Variants of a minibinder against a Brevundimonas response regulator receiver

The target was a response regulator receiver from Brevundimonas.

Target sequence: MSDAVRGRRILVVEDEALVAMLLETMLEDMGFRPVGPVGDIDTALEVLADDSMLDGALLDVNVAGREVFPVAAALKAKGVPFVFSTGYGEGGLPEEWRGQPTIQKPFTEDAVRTALFKALGVATV

Starting binder sequence: SLSPEEEKIYGKLLAEFIRKAGSIEALQRMLRRLIRFYRLHPEDRPTAARIIRLAEAEIERRRRQ

Folding the sequences together gives this model.
């Protein structure tokens, strides 16, 4: 568990409950504190409005049939780093979101750690 | 909901995470989360129950060592 990330609060936006639970488990193993998880865009936006202490987020690009980009825009406006999770890799992202750390489903803990640490500006070991 | 293929993939990833967990305490935290998931997601109870049994078996295996 890295002291650099201990207790950092990471919002999980994912509508498949099993995948969300896996992400929560991986985040805790890394030393993060999972927030949510939330399974829809409107709930995610409510969490952002109510929670000024988020350190980062993991965003499934497609959530309950909608694209997550309104949440990404709100996170960017607040200066909160984030990682996209996608079934198609980075090439399916609109141009304005390309270059964001992205993981492809299905993912490993190492892939999640690498993308999150990059998004947070934390050196990986 | 997950397709059968997706459920198999993510179930396998969770099973792998259980086998590689760094401590019995980590497994117990996962087990508490799995039990909460089981209670909150009736549509996924068979999958959750299977993963719960895997976590319980791994805890028991480590305690015998």
């Amino acid at each position: 568990m890295s002291d650099a990330v201990r207790g950092r609060r990471i919002l999980v936006v994912e509508d498949e409950a099993l995948v969300a639970m896996l992400l929560e488990t991986m985040l805790e193993d890394m030393g993060f504190r999972p927030v949510g998880p939330v399974g829809d865009i409107d709930t995610a936006l409510e969490v952002l409005a109510d929670d000024s202490m988020l350190d980062g987020a993991l965003l499934d690009v497609n959530v309950a049939g909608r694209e997550v980009f309104p949440v990404a825009a709100a996170l960017k406006a607040k200066g909160v780093p984030f990682v996209f999770s996608t079934g198609y890799g980075e090439g399916g992202l609109p141009e304005e979101w390309r270059g964001q750390p992205t993981i492809q489903k299905p993912f490993t803990e190492d892939a999640v750690r690498t993308a999150l640490f990059k998004a947070l500006g934390v050196a990986t070991v | 909901s997950l397709s059968p293929e997706e459920e198999k993939i993510y179930g396998k990833l969770l099973a792998e995470f259980i086998r590689k967990a760094g401590s019995i305490e980590a497994l117990q935290r996962m087990l508490r989360r799995l039990i909460r998931f089981y209670r909150l997601h009736p549509e996924d109870r068979p999958t959750a129950a299977r993963i719960i049994r895997l976590a319980e078996a791994e805890i028991e295996r480590r305690r015998r060592q």

All structures and binding effects described here were predicted by a model, and none was measured at the bench.

The first step was F17W, in helix 1 of the binder, and with it the binder was predicted to hold the target about as well as the starting design did. The phenylalanine had lain against target T25, M26, D29 and E109. The tryptophan stayed with T25 and D29 and hydrogen bonded to the aspartate, but let go of M26 and E109. The new bond may have offset the lost packing. F17 stayed, and the starting design remained the current lead.

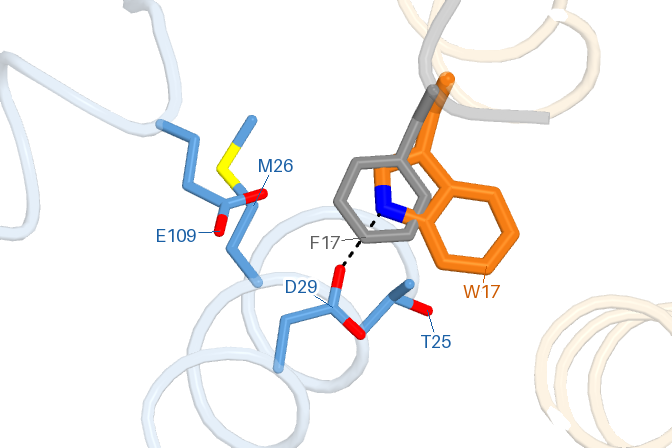
Binder edit F17W beside target T25, M26, D29 and E109, with the old side chain in gray, the new one in orange and target residues in blue. Throughout, dashed lines are the polar contacts of just the one model drawn; the text goes by what most predictions agree on, which may be fewer bonds.

The variant carrying L14A, L34M and T47V, one edit in each helix, was modelled as about as good a binder as the current lead. The alanine left target L18 and only grazed target L22, whereas the methionine kept the leucine's contact with target M21 and also reached L18. The valine met L18 as the threonine had. Losses and gains may have cancelled, and none of the edits was kept.

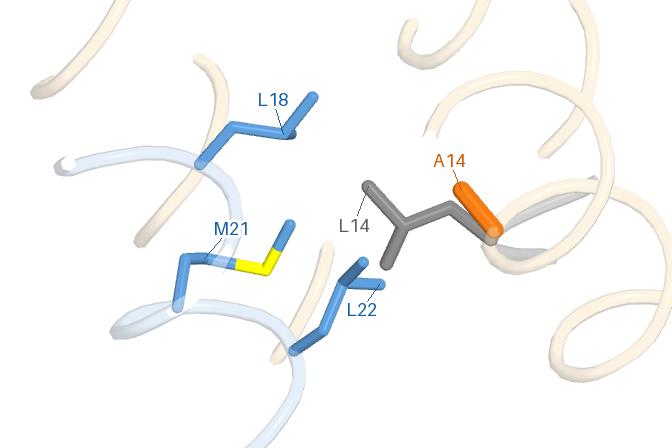
Binder edit L14A with target L18, M21 and L22.

F37I, in helix 2, produced far tighter predicted binding than the current lead. Both side chains touched target A17, L18 and M21, so the partners alone do not explain the gain. Elsewhere, binder D44 came against target L18, despite ending up near the like charge of target E16. My inference is that the compact, branched isoleucine fitted this hydrophobic patch better than a flat ring and let the binder settle closer. The I37 variant became the current lead.

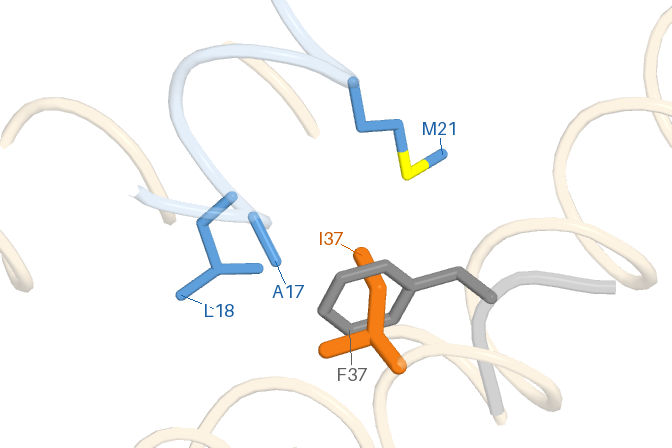
Binder edit F37I with target A17, L18 and M21.

L2V in the N-terminal loop, with I9K and L14V in helix 1, shifted predicted binding very unfavorably when placed in the current lead. Binder L2 had nestled against target E16, L18 and V19, but the valine only skimmed E16 and V19. Binder V14 kept target L22 and lost M21, and its neighbor L13 came away from L22. The lysine still touched target P106. Shortening both leucines probably thinned the hydrophobic contact, although the new charge could also have contributed. The edits were dropped.

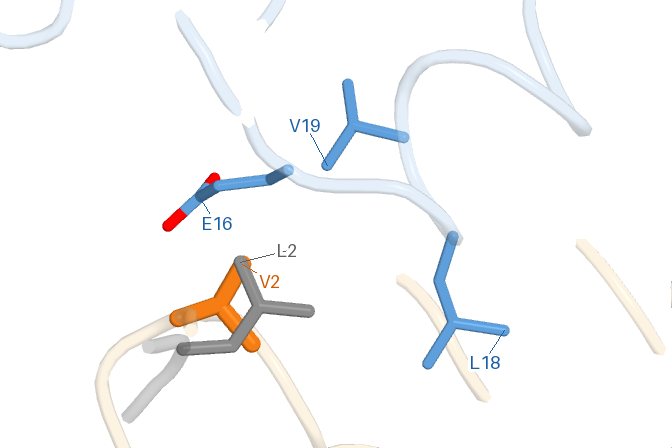
Binder edit L2V with target E16, L18 and V19.

The Y10Q variant, altered in helix 1, lost affinity in the prediction. The tyrosine had spanned target V19 and L22 on a helix and P106 and F107 on a nearby loop, while the glutamine reached only L22. Binder L2 also exchanged target L18 for K105, and binder M30 left target T25. A slim polar side chain apparently could not fill the space between helix and loop as the ring did, and Y10 was retained.

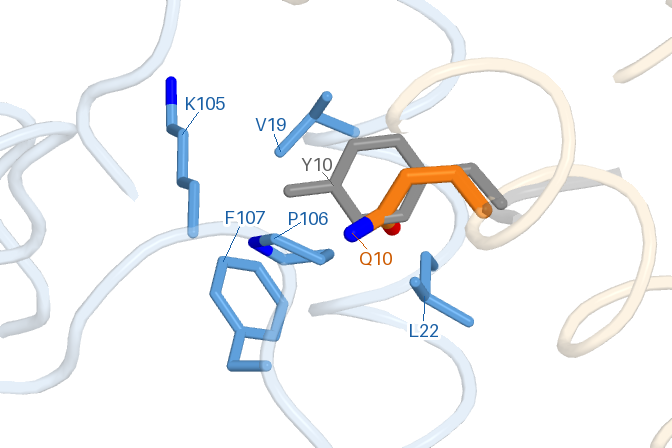
Binder edit Y10Q with target V19, L22, K105, P106 and F107.

H41V, in the loop after helix 2, was predicted to preserve the affinity of the current lead. The histidine had rested on target A17, which the valine only brushed. Since loosening this contact made little difference, it probably contributed little to begin with. H41 stayed.

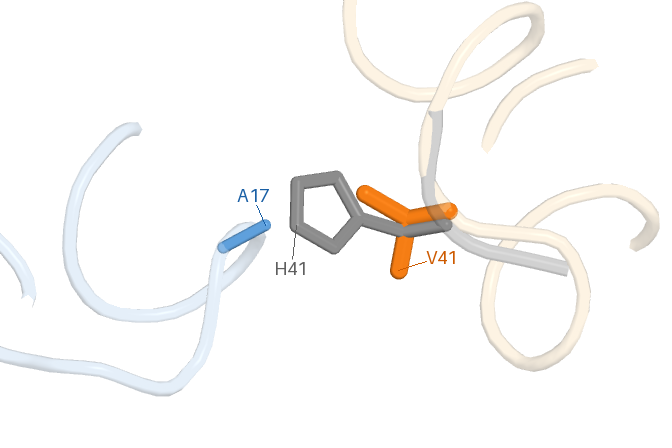
Binder edit H41V with target A17.

With Y10W and F17N in helix 1 and I37F in helix 2, the binder was expected to bind far less avidly than the current lead. The tryptophan kept the tyrosine's partners and added target K105. The asparagine held only target L22, giving up T25, M26, D29 and E109. With phenylalanine back at 37, binder D44 left target L18 and binder M30 left target M21. Undoing the earlier favorable edit probably cost a good deal, and the smaller side chain at 17 may have added to that. The tryptophan could not be judged separately, and the set was discarded.

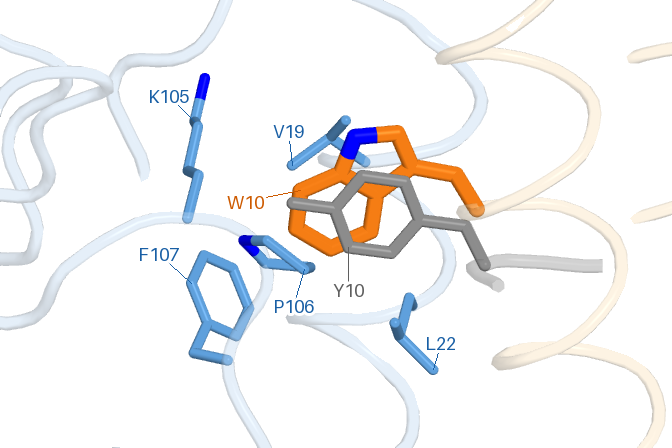
Binder edit Y10W with target V19, L22, K105, P106 and F107.

The T47M variant, changed in helix 3, was computed to be about as good a binder as the current lead. Threonine and methionine both leaned on target L18, and the longer side chain found no new partner. Extra hydrophobic bulk seemed to be tolerated here without being useful, and T47 was kept.

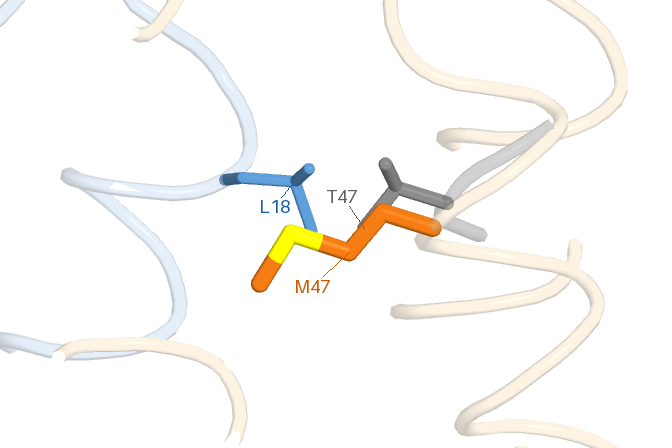
Binder edit T47M with target L18.

F17Y, R29A and T47V, spread over the three helices, together produced predicted binding roughly equivalent to that of the current lead. The tyrosine preserved the ring's contacts with target L22, T25, M26 and D29 and hydrogen bonded to target E109. The alanine removed the salt bridge from binder R29 to target E28, and the valine stayed on target L18. Either that bridge was worth little or the other edits made up for it. The current lead was unchanged.

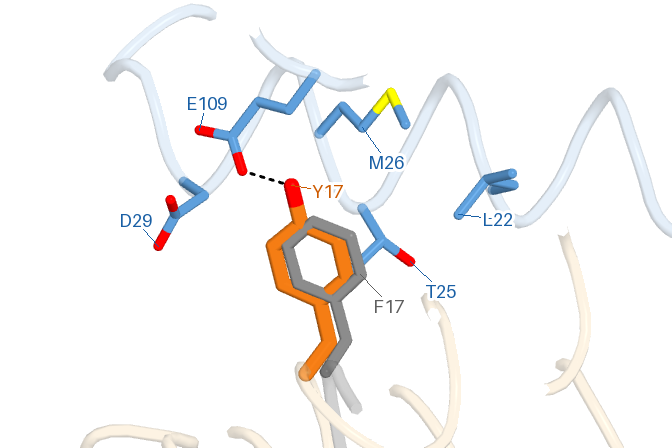
Binder edit F17Y with target L22, T25, M26, D29 and E109.

M30Q, placed in helix 2 of the current lead, left modelled binding about where it was. The methionine had touched target M21 and T25, and the glutamine kept only M21. Glutamine is similar in length but polar, which suggests that this position did not need to be strictly hydrophobic. The edit was not carried forward.

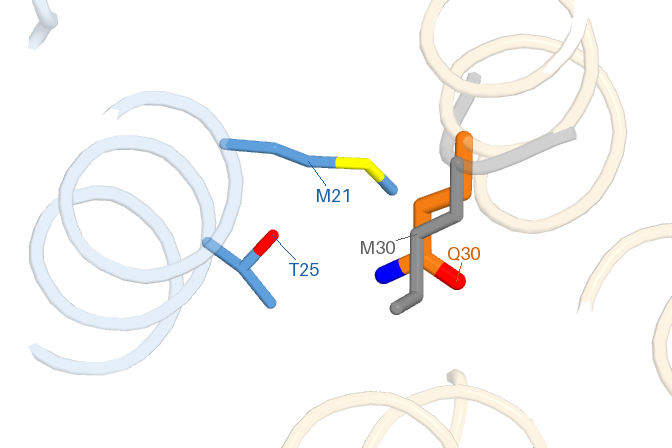
Binder edit M30Q with target M21 and T25.

The variant with F17H, R33Y and D44K, again one edit per helix, lost predicted affinity. The histidine hydrogen bonded to target D29 but no longer reached L22 or E109. The tyrosine stayed against target M21 but could not replace the arginine's salt bridges to target E24 and E28, and binder R29 lost its bridge to E28 as well. The lysine turned a like-charge approach to target E16 into a salt bridge. That attractive pairing was presumably outweighed by the losses along the target helix, though the step did not separate the edits. None was kept.

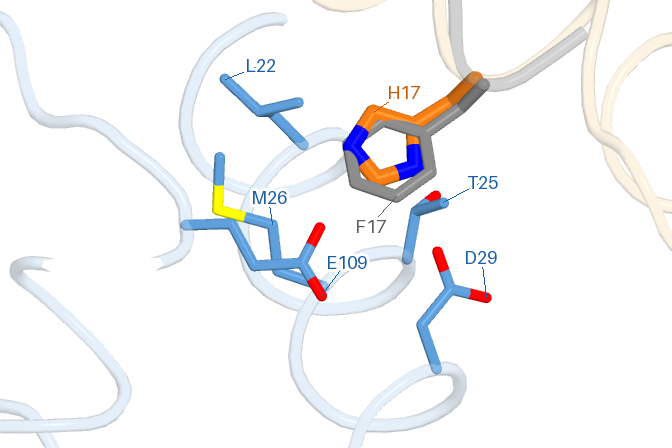
Binder edit F17H with target L22, T25, M26, D29 and E109.

L34A, in helix 2, was predicted to enhance affinity compared with the current lead. The alanine still touched target M21, as the leucine had. Meanwhile binder E7 came against target L18, binder R29 lay more snugly on target E28, and binder Y10 lost target F107. A smaller side chain may have allowed the binder to reseat around M21, which would fit the lack of any gain from the earlier combination that put methionine here. A34 was carried into the current lead.

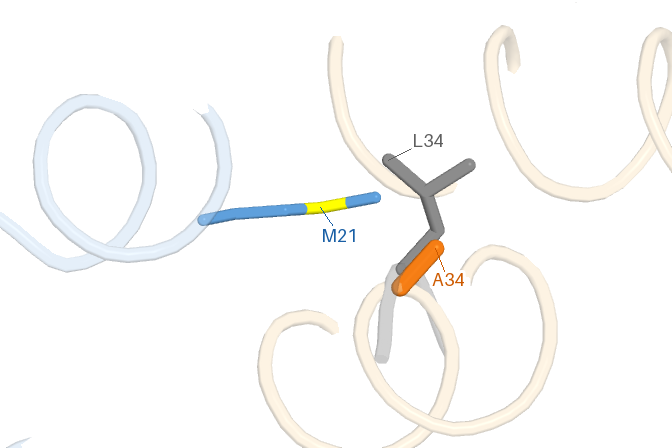
Binder edit L34A with target M21.

With L14Y in helix 1, the binder was expected to bind much less avidly than the current lead. The tyrosine kept the leucine's contacts with target M21 and L22 and added hydrogen bonding to the backbone of target L18 and L22, while binder E7 lost L18. Those contacts do not account for so large a drop. I suspect that a bulky ring with a polar tip was hard to accommodate so close to the target helix. L14 stayed.

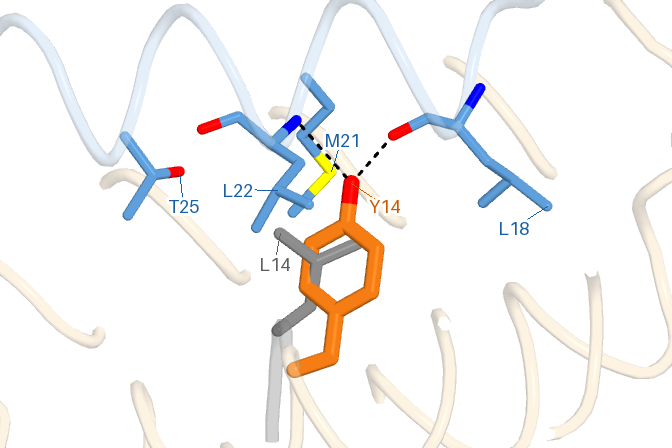
Binder edit L14Y with target L18, M21, L22 and T25.

The variant combining E7T and K12D in helix 1 with G22K in the following loop was modelled as a better binder than the current lead. The glycine had made no lasting contact, whereas the new lysine formed a salt bridge with target D29. The threonine only grazed target L18, where the glutamate had rested, and binder position 12 stayed clear of the target with either side chain. The bridge is the most visible explanation, since a positive charge suits this acidic stretch, but G22K was not tested alone. All three edits entered the current lead.

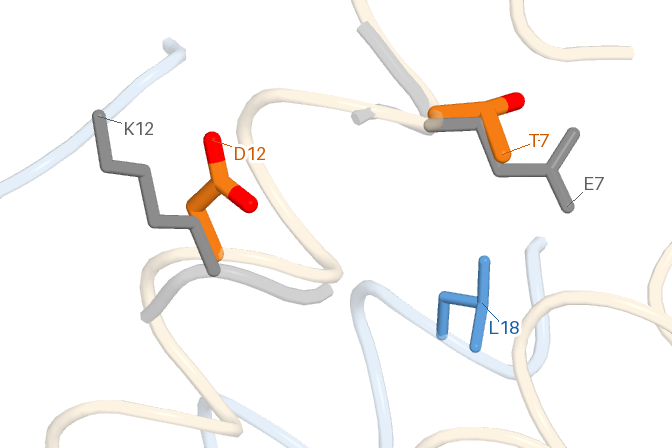
Binder edits E7T and K12D with target L18.

The F17Y variant, this time with no accompanying edits, kept about the same predicted affinity as the current lead. The ring again covered target L22, T25, M26 and D29, and the tyrosine hydrogen bonded to target E109, while binder K20 lost the salt bridge it had been making to that glutamate. One polar interaction may simply have replaced another. F17 was retained.

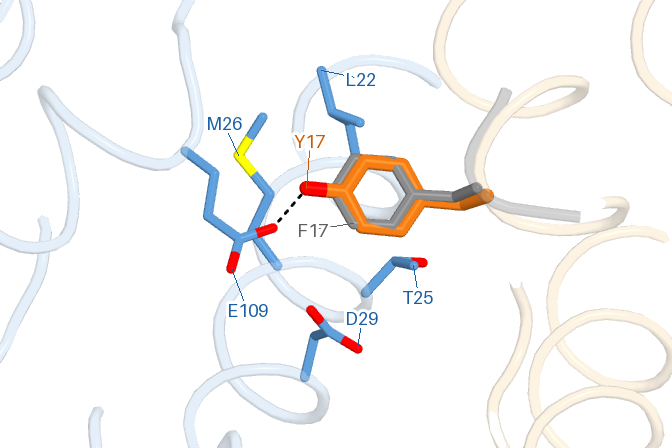
Binder edit F17Y with target L22, T25, M26, D29 and E109.

K20R, late in helix 1, was likewise predicted to preserve affinity. Although it carried the same charge, the arginine did not take over the lysine's salt bridge to target E109 and found no stable partner on the target. That bridge therefore looked dispensable, as exposed ion pairs often are. K20 stayed.

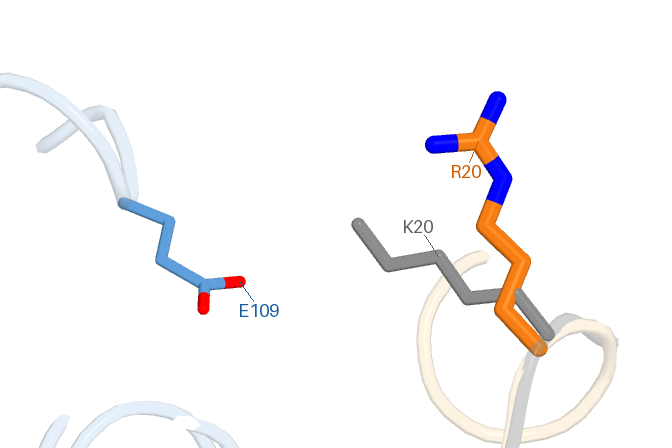
Binder edit K20R with target E109.

I37R, in helix 2, produced far looser modelled binding than the current lead. The arginine kept target A17 and M21 but lost L18, and contacts shifted across the interface. Binder L14 and M30 both left target M21 and binder K20 lost its bridge, while binder Y10 picked up target L18 and F107. A long, charged side chain on this hydrophobic patch probably pushed the binder into a poorer fit. I37 was kept.

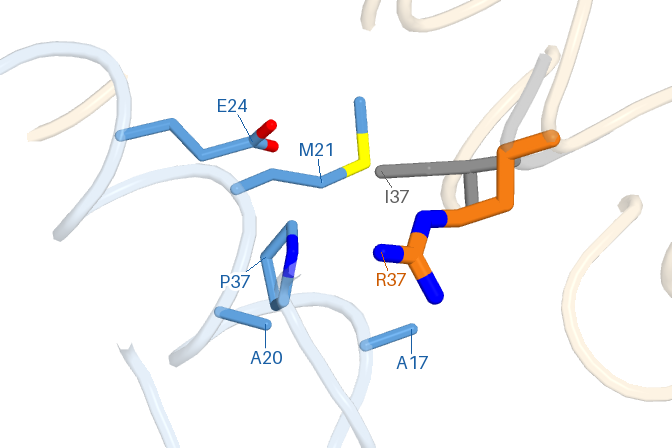
Binder edit I37R, with the old binder superposed on the new pose, beside target A17, A20, M21, E24 and P37.

K22H in the loop after helix 1, with D44W and T47V in helix 3, shifted predicted binding unfavorably when placed in the current lead. The histidine made a hydrogen bond to target D29 in place of the salt bridge, and binder K20 lost target E109. The tryptophan removed the like charge near target E16 and lay against that residue, but gave up L18, which the valine still touched. T47V had appeared in neutral combinations before, so the other edits are the likelier causes, though neither was isolated. The set was dropped.

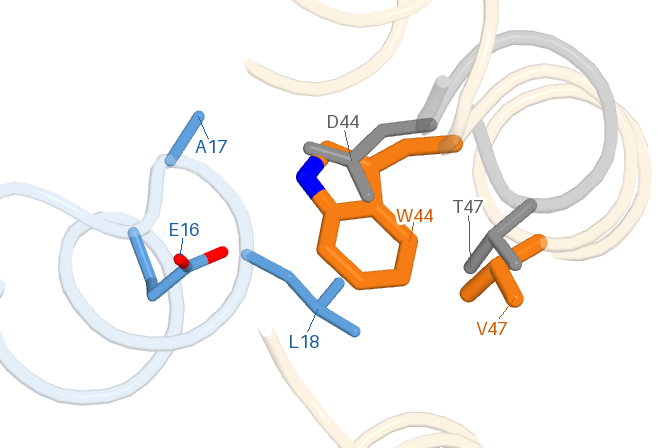
Binder edits D44W and T47V with target E16, A17 and L18.

The best design overall carried E7T, K12D, G22K, L34A and F37I. It was predicted to bind far better than the starting design, and its interface was modelled with confidence.

Final binder sequence: SLSPEETKIYGDLLAEFIRKAKSIEALQRMLRRAIRIYRLHPEDRPTAARIIRLAEAEIERRRRQ

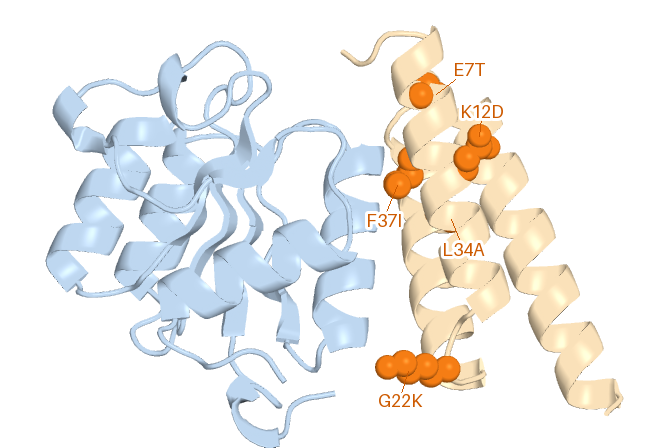
The whole final complex, with the target in pale blue, the binder in pale orange and the side chains that differ from the start as orange spheres.

For this target, the predictions favored well-fitted hydrophobic side chains over the helical face formed by target A17, L18, V19, M21 and L22. The clearest preferences were for isoleucine at binder position 37, over phenylalanine or arginine, and for alanine over leucine at 34. Leucine suited binder position 14 far better than tyrosine, and the case for leucine at 2 rested on a combined edit. Tyrosine at binder position 10 linked the target helix to the loop around target P106. At binder position 17, phenylalanine, tyrosine and tryptophan served about equally, while smaller polar residues appeared only in combinations that fared worse.

Around that core, the predictions favored designs with positive charge facing the acidic residues of the target helix, with binder R33 opposite target E24 and E28 and binder K22 opposite target D29, although the evidence for both came from grouped edits. Binder positions 20, 30, 41 and 47 tolerated the single substitutions tried. The changes to avoid were a ring or a long charged side chain at 37, a bulky polar ring at 14, and loss of the aromatic ring at 10.